# Minibinder mutations against 8-oxo-dGTP diphosphatase

The target is 8-oxo-dGTP diphosphatase from Lactobacillaceae.

Target sequence: MNIEVVCAIVLNEEKQIFAGKRKARSLAGYWEFPGGKVEKAEGIKQALEREIMEELDVAITIGSVVIPTYSYHYQSGDVNLHFYFARPVTKMIKPKIYEEYAWLSIQQLRDKNWLPANQRVLEKLSKCDLNKVEFNE

Starting binder: QSQVEELLLFYLWLIQKMMSEEEFERLYAEFRREKGLGDSPDFSFAKTEEEVEEFFDSFLKVVKEAMQ

Modelled complex:
């Protein structure tokens, strides 16, 4: 049985990347990107739109894939991790789940203590020209 | 060792993405209690990726049962 998780690299007009530090005590102090589990009868992009609305209170335009699907194997299946670029449809966002959050330049990403799962994404972002990211509009 | 800890943190993050923070903390605290673990992640019983995967499968089973 496979578990699908979707996350967004949300870019603002200045090409800064949204990230936050979750409130959960067990993962306290670590930074991450917003996202969540794909539910039954839901498409991957539909799930991403839902998660970002729940977590940031904003609609998004979804862009290109950030990295190839990243899979972790466990005894009864895979957990598949999907990362997409996104941008908010409106300038106002209202993060609901984070203790602390920021819009970060690529250089500022290294200033945060990241959950290890994000290392592949962070490596990709460090090599990325964010001005060339394409969105479906 | 650090690779083992990174894998466990990755799995905990994945599970946390499946639910609210309140639900995650409740279930994880109960799971740690059942395993005889402390208040924070303690990897002393898991020295290999296989042991971490066993831990993940066990916790994921608890999560799936709770979500039914």
């Amino acid at each position: 049985m496979n578990i699908e998780v979707v996350c967004a690299i949300v870019l603002n007009e200045e090409k800064q990347i949204f990230a936050g530090k979750r409130k959960a005590r067990s993962l306290a102090g670590y930074w991450e990107f917003p996202g969540g589990k794909v539910e039954k009868a839901e498409g991957i992009k539909q799930a991403l739109e839902r998660e970002i609305m729940e977590e940031l209170d904003v609609a998004i335009t979804i862009g290109s894939v950030v990295i190839p699907t990243y899979s972790y194997h466990y005894q009864s299946g895979d957990v598949n991790l999907h990362f997409y670029f996104a941008r908010p449809v409106t300038k106002m966002i209202k993060p609901k789940i984070y203790e602390e959050y920021a819009w970060l330049s690529i250089q500022q990403l290294r200033d945060k203590n990241w959950l290890p799962a994000n290392q592949r994404v962070l490596e990709k972002l460090s090599k990325c020209d964010l001005n060339k990211v394409e969105f479906n509009e | 060792q650090s690779q083992v800890e990174e894998l466990l943190l990755f799995y905990l993050w994945l599970i946390q993405k499946m639910m609210s923070e309140e639900e995650f903390e409740r279930l994880y605290a109960e799971f740690r209690r059942e395993k005889g673990l402390g208040d924070s992640p303690d990897f002393s019983f898991a020295k290999t990726e296989e042991e971490v995967e066993e831990f993940f499968d066990s916790f994921l089973k608890v999560v799936k049962e709770a979500m039914q």

Every structure and binding outcome here is a computational prediction, not a measurement.

## Trial 1: F10Y, D39E

In the binder's first helix, F10 rests against target Y72 and A117, while loop residue D39 has no lasting contact. How do F10Y and D39E affect binding?

Predicted binding is essentially unaltered, so the starting binder remains the working design. Y10 keeps target A117 and trades Y72 for Y70, apparently an even exchange.

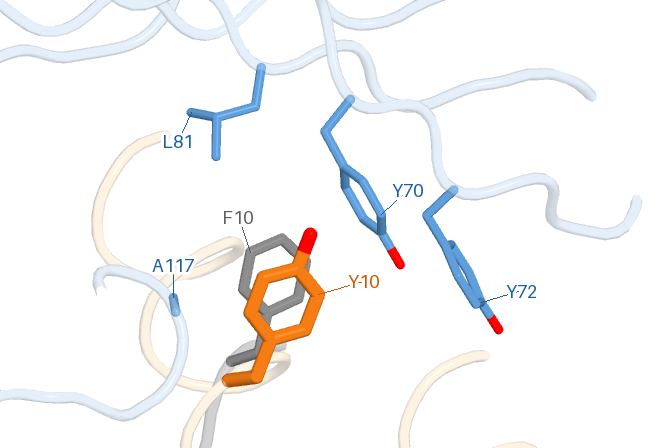
F10Y near target Y70, Y72 and A117, with the old side chain gray, the new orange and target residues blue. Dashes in these pictures mark polar contacts in a single prediction; only those that persist from model to model count as bonds in the text.

## Trial 2: F10M, Q16E, F24K, E54K

Along the helix from F10, binder Q16 hydrogen-bonds to target R22, while binder F24 and E54 only graze the target. Does mutating all four keep, gain or lose binding?

The variant is expected to keep it, and is not adopted. E16 forms a salt bridge with target R22, perhaps offsetting M10's loss of target A117.

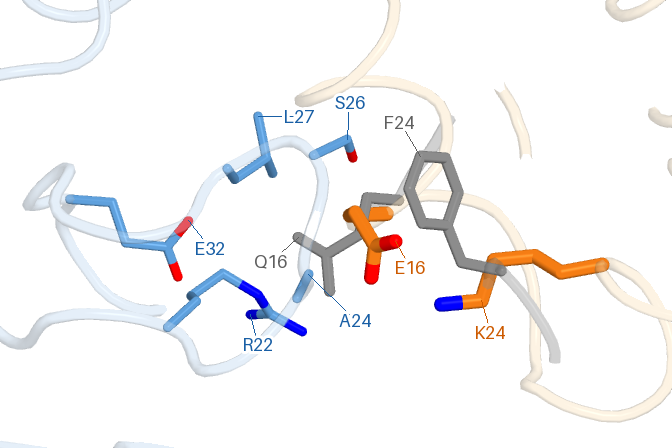
Q16E and F24K near target R22, A24, S26 and L27.

## Trial 3: L14E, L60V

Binder L14 touches target V5 and V79, and third-helix L60 touches target I3 and Y74. What do these mutations do to affinity?

They reduce predicted affinity, and no reliable pose emerges. Placing a charge against valines is a plausible cause, though L60V may contribute.

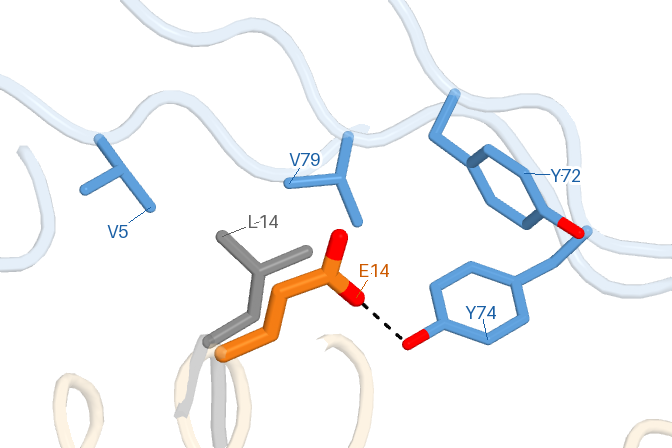
L14E near target V5, Y72, Y74 and V79.

## Trial 4: E21D

In the binder's second helix, E21 touches target K23 and hydrogen-bonds to the backbone of target A24. Would E21D strengthen the grip?

Yes, modelled binding strengthens, and this becomes the working design. D21 adds a salt bridge to target R22 and a hydrogen bond to the backbone of target K23. The shorter side chain seems to position its carboxylate better against this loop.

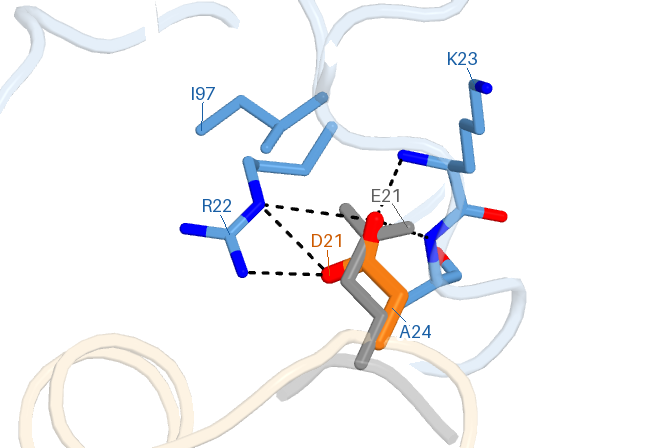
E21D near target R22, K23 and A24.

## Trial 5: F10M, L14R, D21N, D57M

Binder F10 and L14 make hydrophobic contacts, D21 pairs with target R22, and binder D57 touches target Q75. Should we expect these mutations to boost binding?

No, expect a steep decline, with no dependable pose. Losing the salt bridge and putting arginine beside target V79 could both hurt, but neither is tested alone.

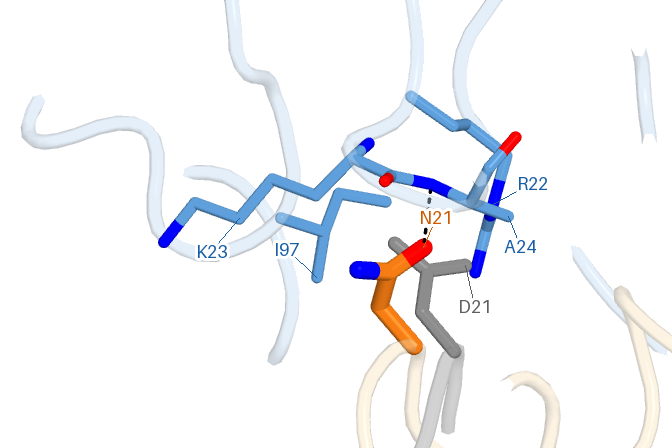
D21N near target R22, K23 and A24.

## Trial 6: F10L, D21K

Binder F10 meets target Y72, L81 and A117, while binder D21 holds target R22. What is the effect of F10L with D21K?

Predicted binding suffers. K21 reaches the backbone of target I97 but brings positive charge close to R22, suggesting repulsion. Binder L10 also loses target L81.

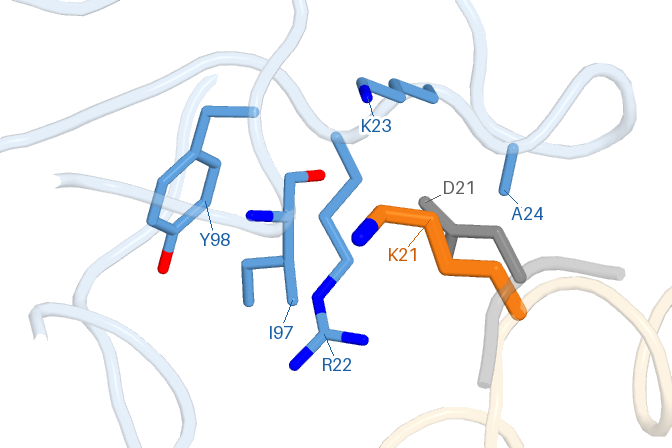
D21K near target R22, K23 and I97.

## Trial 7: Y28S

The binder's second-helix Y28 leans on target S26. Does Y28S keep, gain or lose binding?

It is predicted to keep it, and the working design stands. S28 makes no steady contact, but binder P41 gains a backbone hydrogen bond to target S26. The ring appears dispensable.

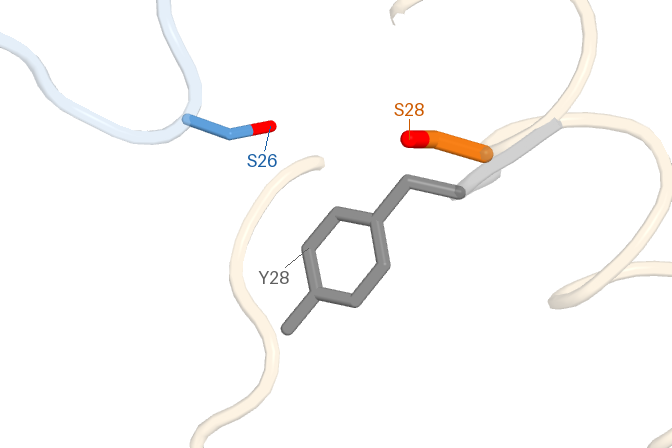
Y28S near target S26.

## Trial 8: Q16S

Binder Q16 touches target R22 and L27 and hydrogen-bonds to target E32. What does Q16S do to affinity?

It leaves computed affinity about the same and is not carried forward. S16 gives up those contacts, but a backbone hydrogen bond to target R22 may compensate.

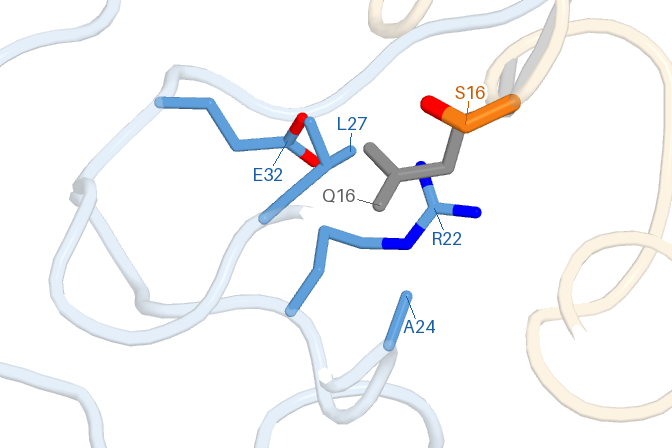
Q16S near target R22, L27 and E32.

## Trial 9: L9F, W13S, L14Y, L60I

In the binder's first helix, L9 touches target Y30 and P116. Binder W13 sits among target C7, L81, L115 and A117, hydrogen-bonding to E32, while binder L14 and L60 add hydrophobic contacts. Would these four mutations tighten the grip?

No, the modelled grip weakens greatly, and the pose is uncertain. Reshaping so many packed side chains together may spoil the fit.

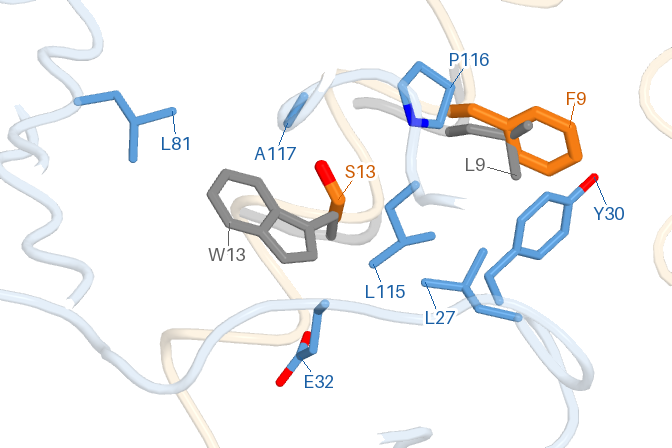
W13S and L9F near target Y30, E32, L115 and P116.

## Trial 10: L9F, F56Y

Binder L9 lies against target Y30 and P116, and third-helix F56 against target Y74. Should we expect a boost from L9F and F56Y?

No, expect a decline. F9 trades target P116 for L27, Y56 moves to target I3, and binder W13 loses target L81 and A117. The added bulk may displace the first helix.

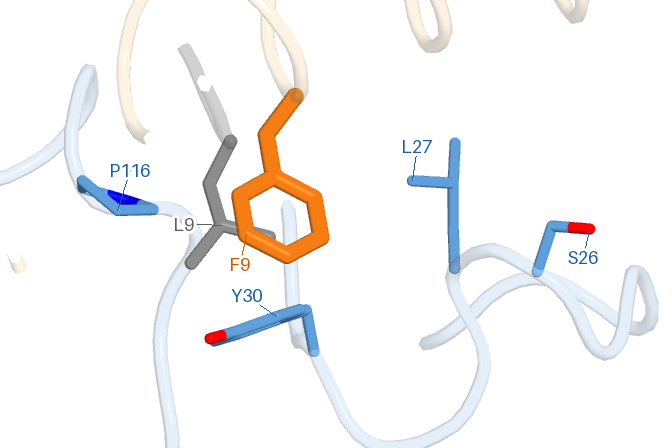
L9F near target L27, Y30 and P116.

## Trial 11: E53D, F56L, D57T, K64R

Along the binder's third helix, E53 skims the target, while F56, D57 and K64 touch target Y74, Q75 and M1 respectively. How do these mutations affect binding?

The predicted effect is unfavorable. D53 and R64 gain hydrogen bonds, but L56 and T57 largely lose contact, so the lost packing may outweigh the gains.

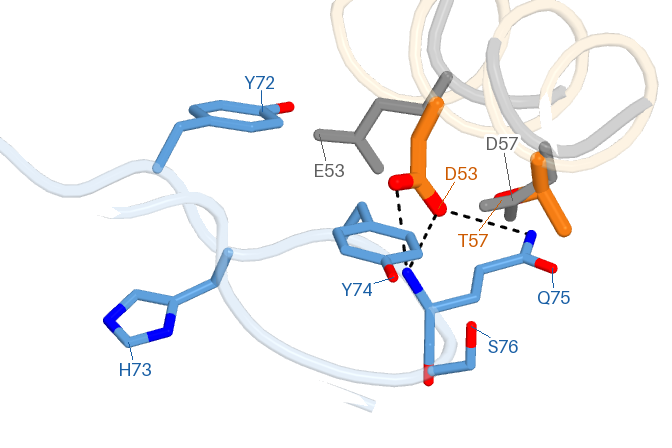
E53D and D57T near target H73, Y74 and Q75.

## Trial 12: E6R, K64I

Near the binder's two ends, E6 touches target P116 and K64 touches target M1. Is this variant likely to keep, gain or lose binding?

It is predicted to gain binding and becomes the working design. R6 still touches target P116, while I64 covers target M1, I3 and Y74. Isoleucine plausibly suits this hydrophobic patch better than lysine, though E6R may share the credit.

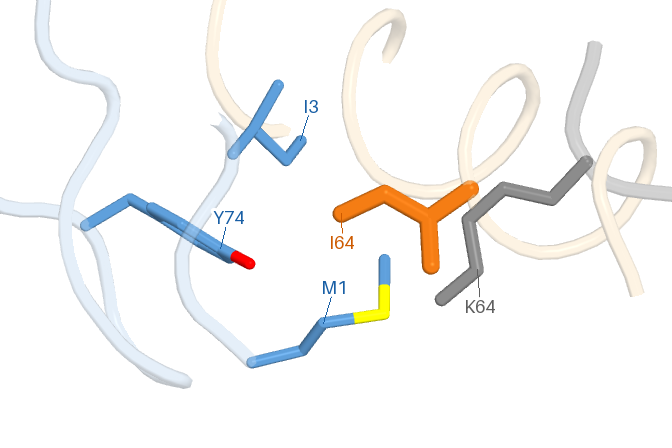
K64I near target M1, I3 and Y74.

## Trial 13: Q16E

Binder Q16 lies beside target R22 and hydrogen-bonds to target E32. What does Q16E alone do to affinity?

It lowers predicted affinity. E16 forms a salt bridge with target R22 but approaches the negative E32. That repulsion, absent when Q16E accompanies other mutations in trial 2, may explain the different outcome.

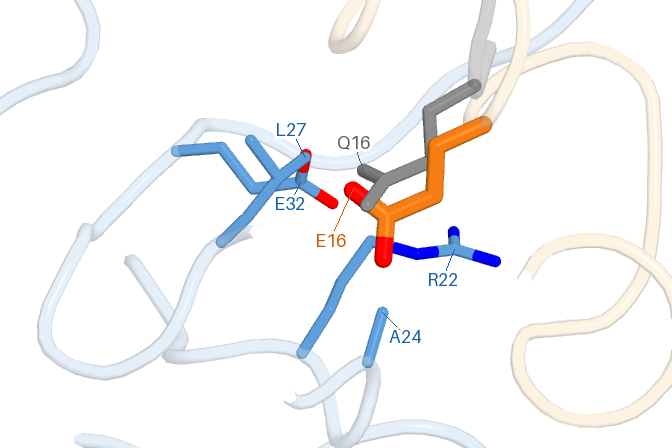
Q16E near target R22 and E32.

## Trial 14: W13D, F56L

Binder W13 fills a largely hydrophobic pocket beside target E32, and binder F56 now touches target Y72. Would W13D and F56L strengthen the grip?

No, the computed grip is much weaker. D13 retains only target L115, and L56 scarcely reaches target Y72. Repulsion between D13 and target E32 probably compounds the lost packing.

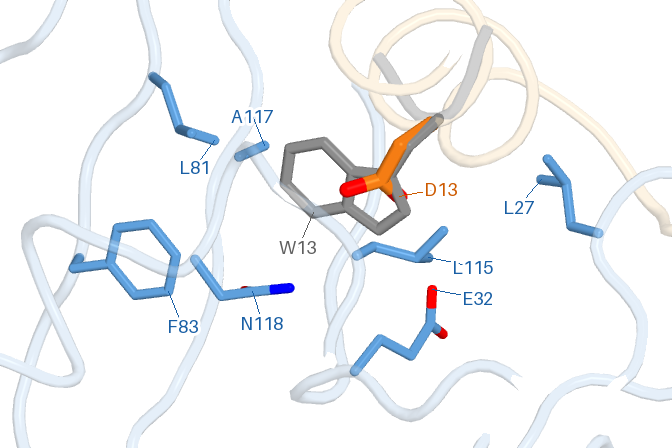
W13D near target E32, L81, L115 and A117.

## Trial 15: Q1D, M18E, E53F, L60I

Binder Q1 hydrogen-bonds to target Y30, and M18, ending the first helix, touches target I3, K37 and V79. Binder E53 grazes target Y72, and L60 meets target Y74. Should these mutations boost binding?

No, a large decline is expected, with no trustworthy pose. Putting E18's charge against hydrophobic residues is one possible cause among several.

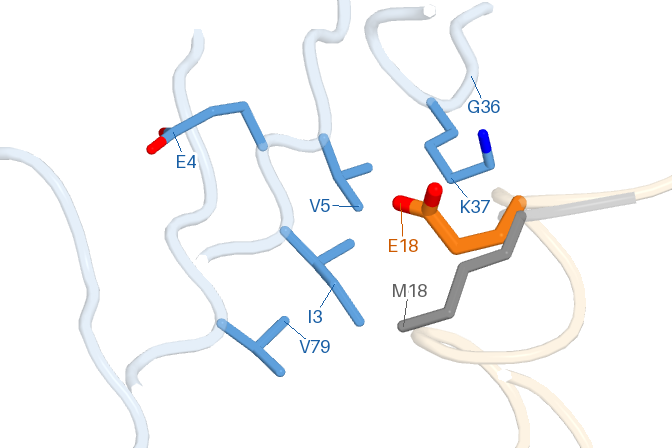
M18E near target I3, K37 and V79, with the variant laid onto the working design's pose.

## Trial 16: R6Y, Y11F, Q16S, L60F

Binder R6, Y11, Q16 and L60 touch target P116, Y72, R22 and Y74 respectively. What effect do these mutations have?

Modelled binding suffers. Y6 and F11 keep their partners, and S16's backbone bonds to target R22. F60 shifts to target M1 and I3, possibly crowding out binder M18, which loses target I3 and V79.

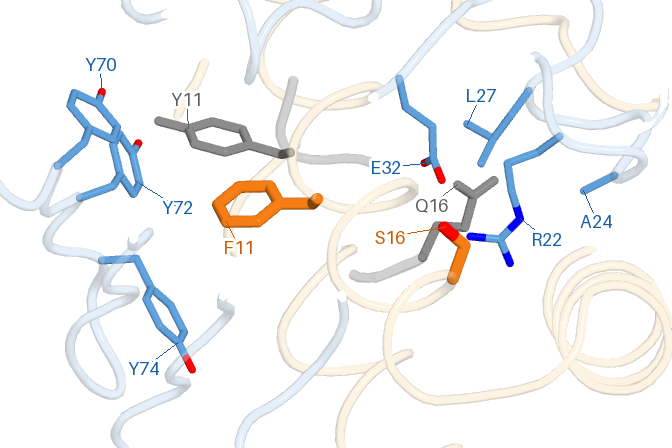
Q16S and Y11F near target R22, E32 and Y72.

## Trial 17: W13F, D57E

Binder W13 hydrogen-bonds to target E32 from its pocket, and binder D57 to target Y72. Does the variant keep, gain or lose binding?

It is expected to lose some. F13 stays in the pocket but loses target C7 and E32, while E57 moves to target Y74 and Q75. A ring that cannot hydrogen-bond may sit poorly beside E32, although D57E could also matter.

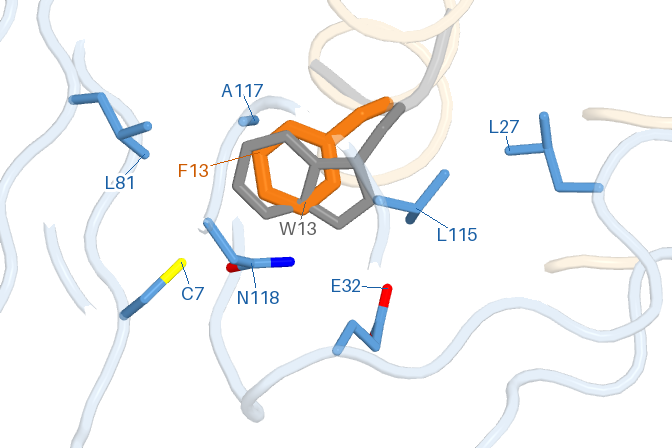
W13F near target C7, E32, L81 and L115.

## Trial 18: Y11F, W13G, L14I, F56S

Binder Y11 and F56 touch target Y72, W13 fills its pocket, and L14 meets target V5, V79 and L81. What do these mutations do to affinity?

They raise predicted affinity, and all four enter the working design. G13 hardly contacts the target, but I14 reaches target L81 and A117, both former tryptophan partners. F11 and S56 settle against target Y74. Removing the bulky ring may let the helix reseat, though no mutation can be credited alone.

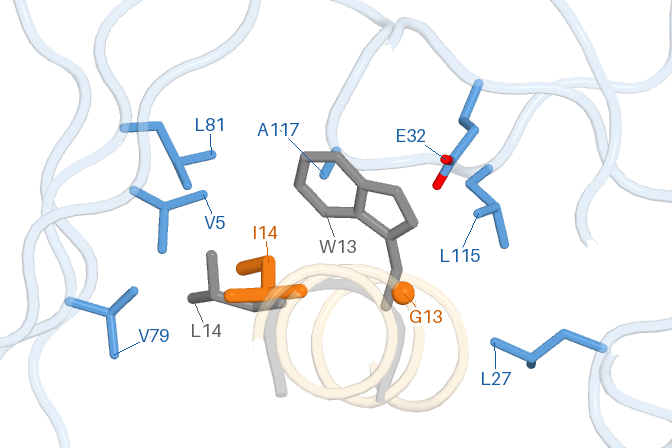
W13G and L14I near target L81, L115 and A117.

## Trial 19: F11Y, I14L, D21E, P41D

Binder F11 touches target Y74, I14 meets target L81 and A117, and D21 pairs with target R22. In a binder loop, P41 brushes target R25 and S26. Would these mutations strengthen the grip?

No, the predicted grip weakens. Y11 returns to target Y72, L14 loses target A117, and D41 stays peripheral. E21 lacks the salt bridge to target R22, a likely cost given trial 4.

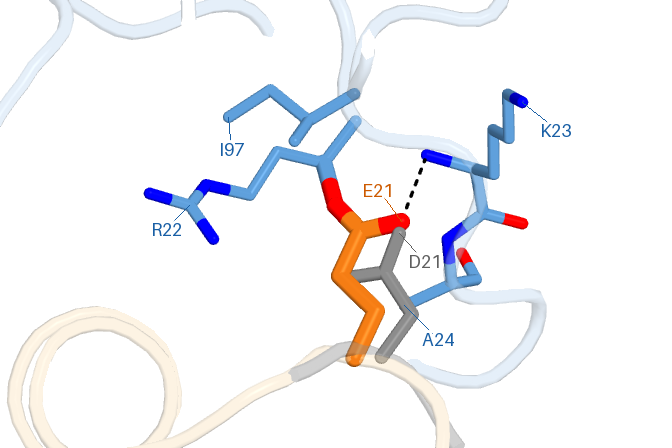
D21E near target R22, K23 and A24.

## The final design

The best design comes from trial 18 and is predicted to bind far better than the start. It carries E6R, Y11F, W13G, L14I, E21D, F56S and K64I.

Final sequence: QSQVERLLLFFLGIIQKMMSDEEFERLYAEFRREKGLGDSPDFSFAKTEEEVEEFSDSFLKVVIEAMQ

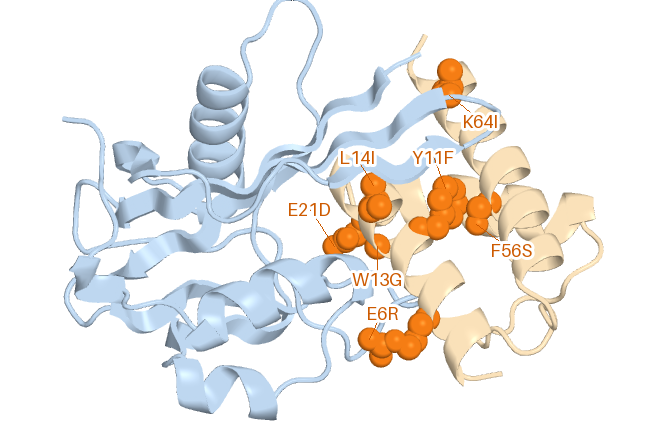
The final complex, with the target pale blue, the binder pale orange and side chains that differ from the start as orange spheres.

## What this target wants

The predictions favor aspartate at binder position 21, facing target R22, with binder E25 hydrogen-bonding further along the same target loop. They favor hydrophobic side chains at binder positions 9, 10, 14 and 18 in the first helix and 60 and 64 in the third, with binder K17 pairing with target E32.

Binder position 13 depends on its neighbors: tryptophan packs well, yet glycine is favored alongside F11, I14 and S56. Positions 16 and 28 each tolerate serine.

The predictions disfavor an acid near target E32. Less certainly, because these mutations come in groups, they disfavor lysine beside target R22, charges at binder positions 14 and 18, and extra bulk at 9 and 60.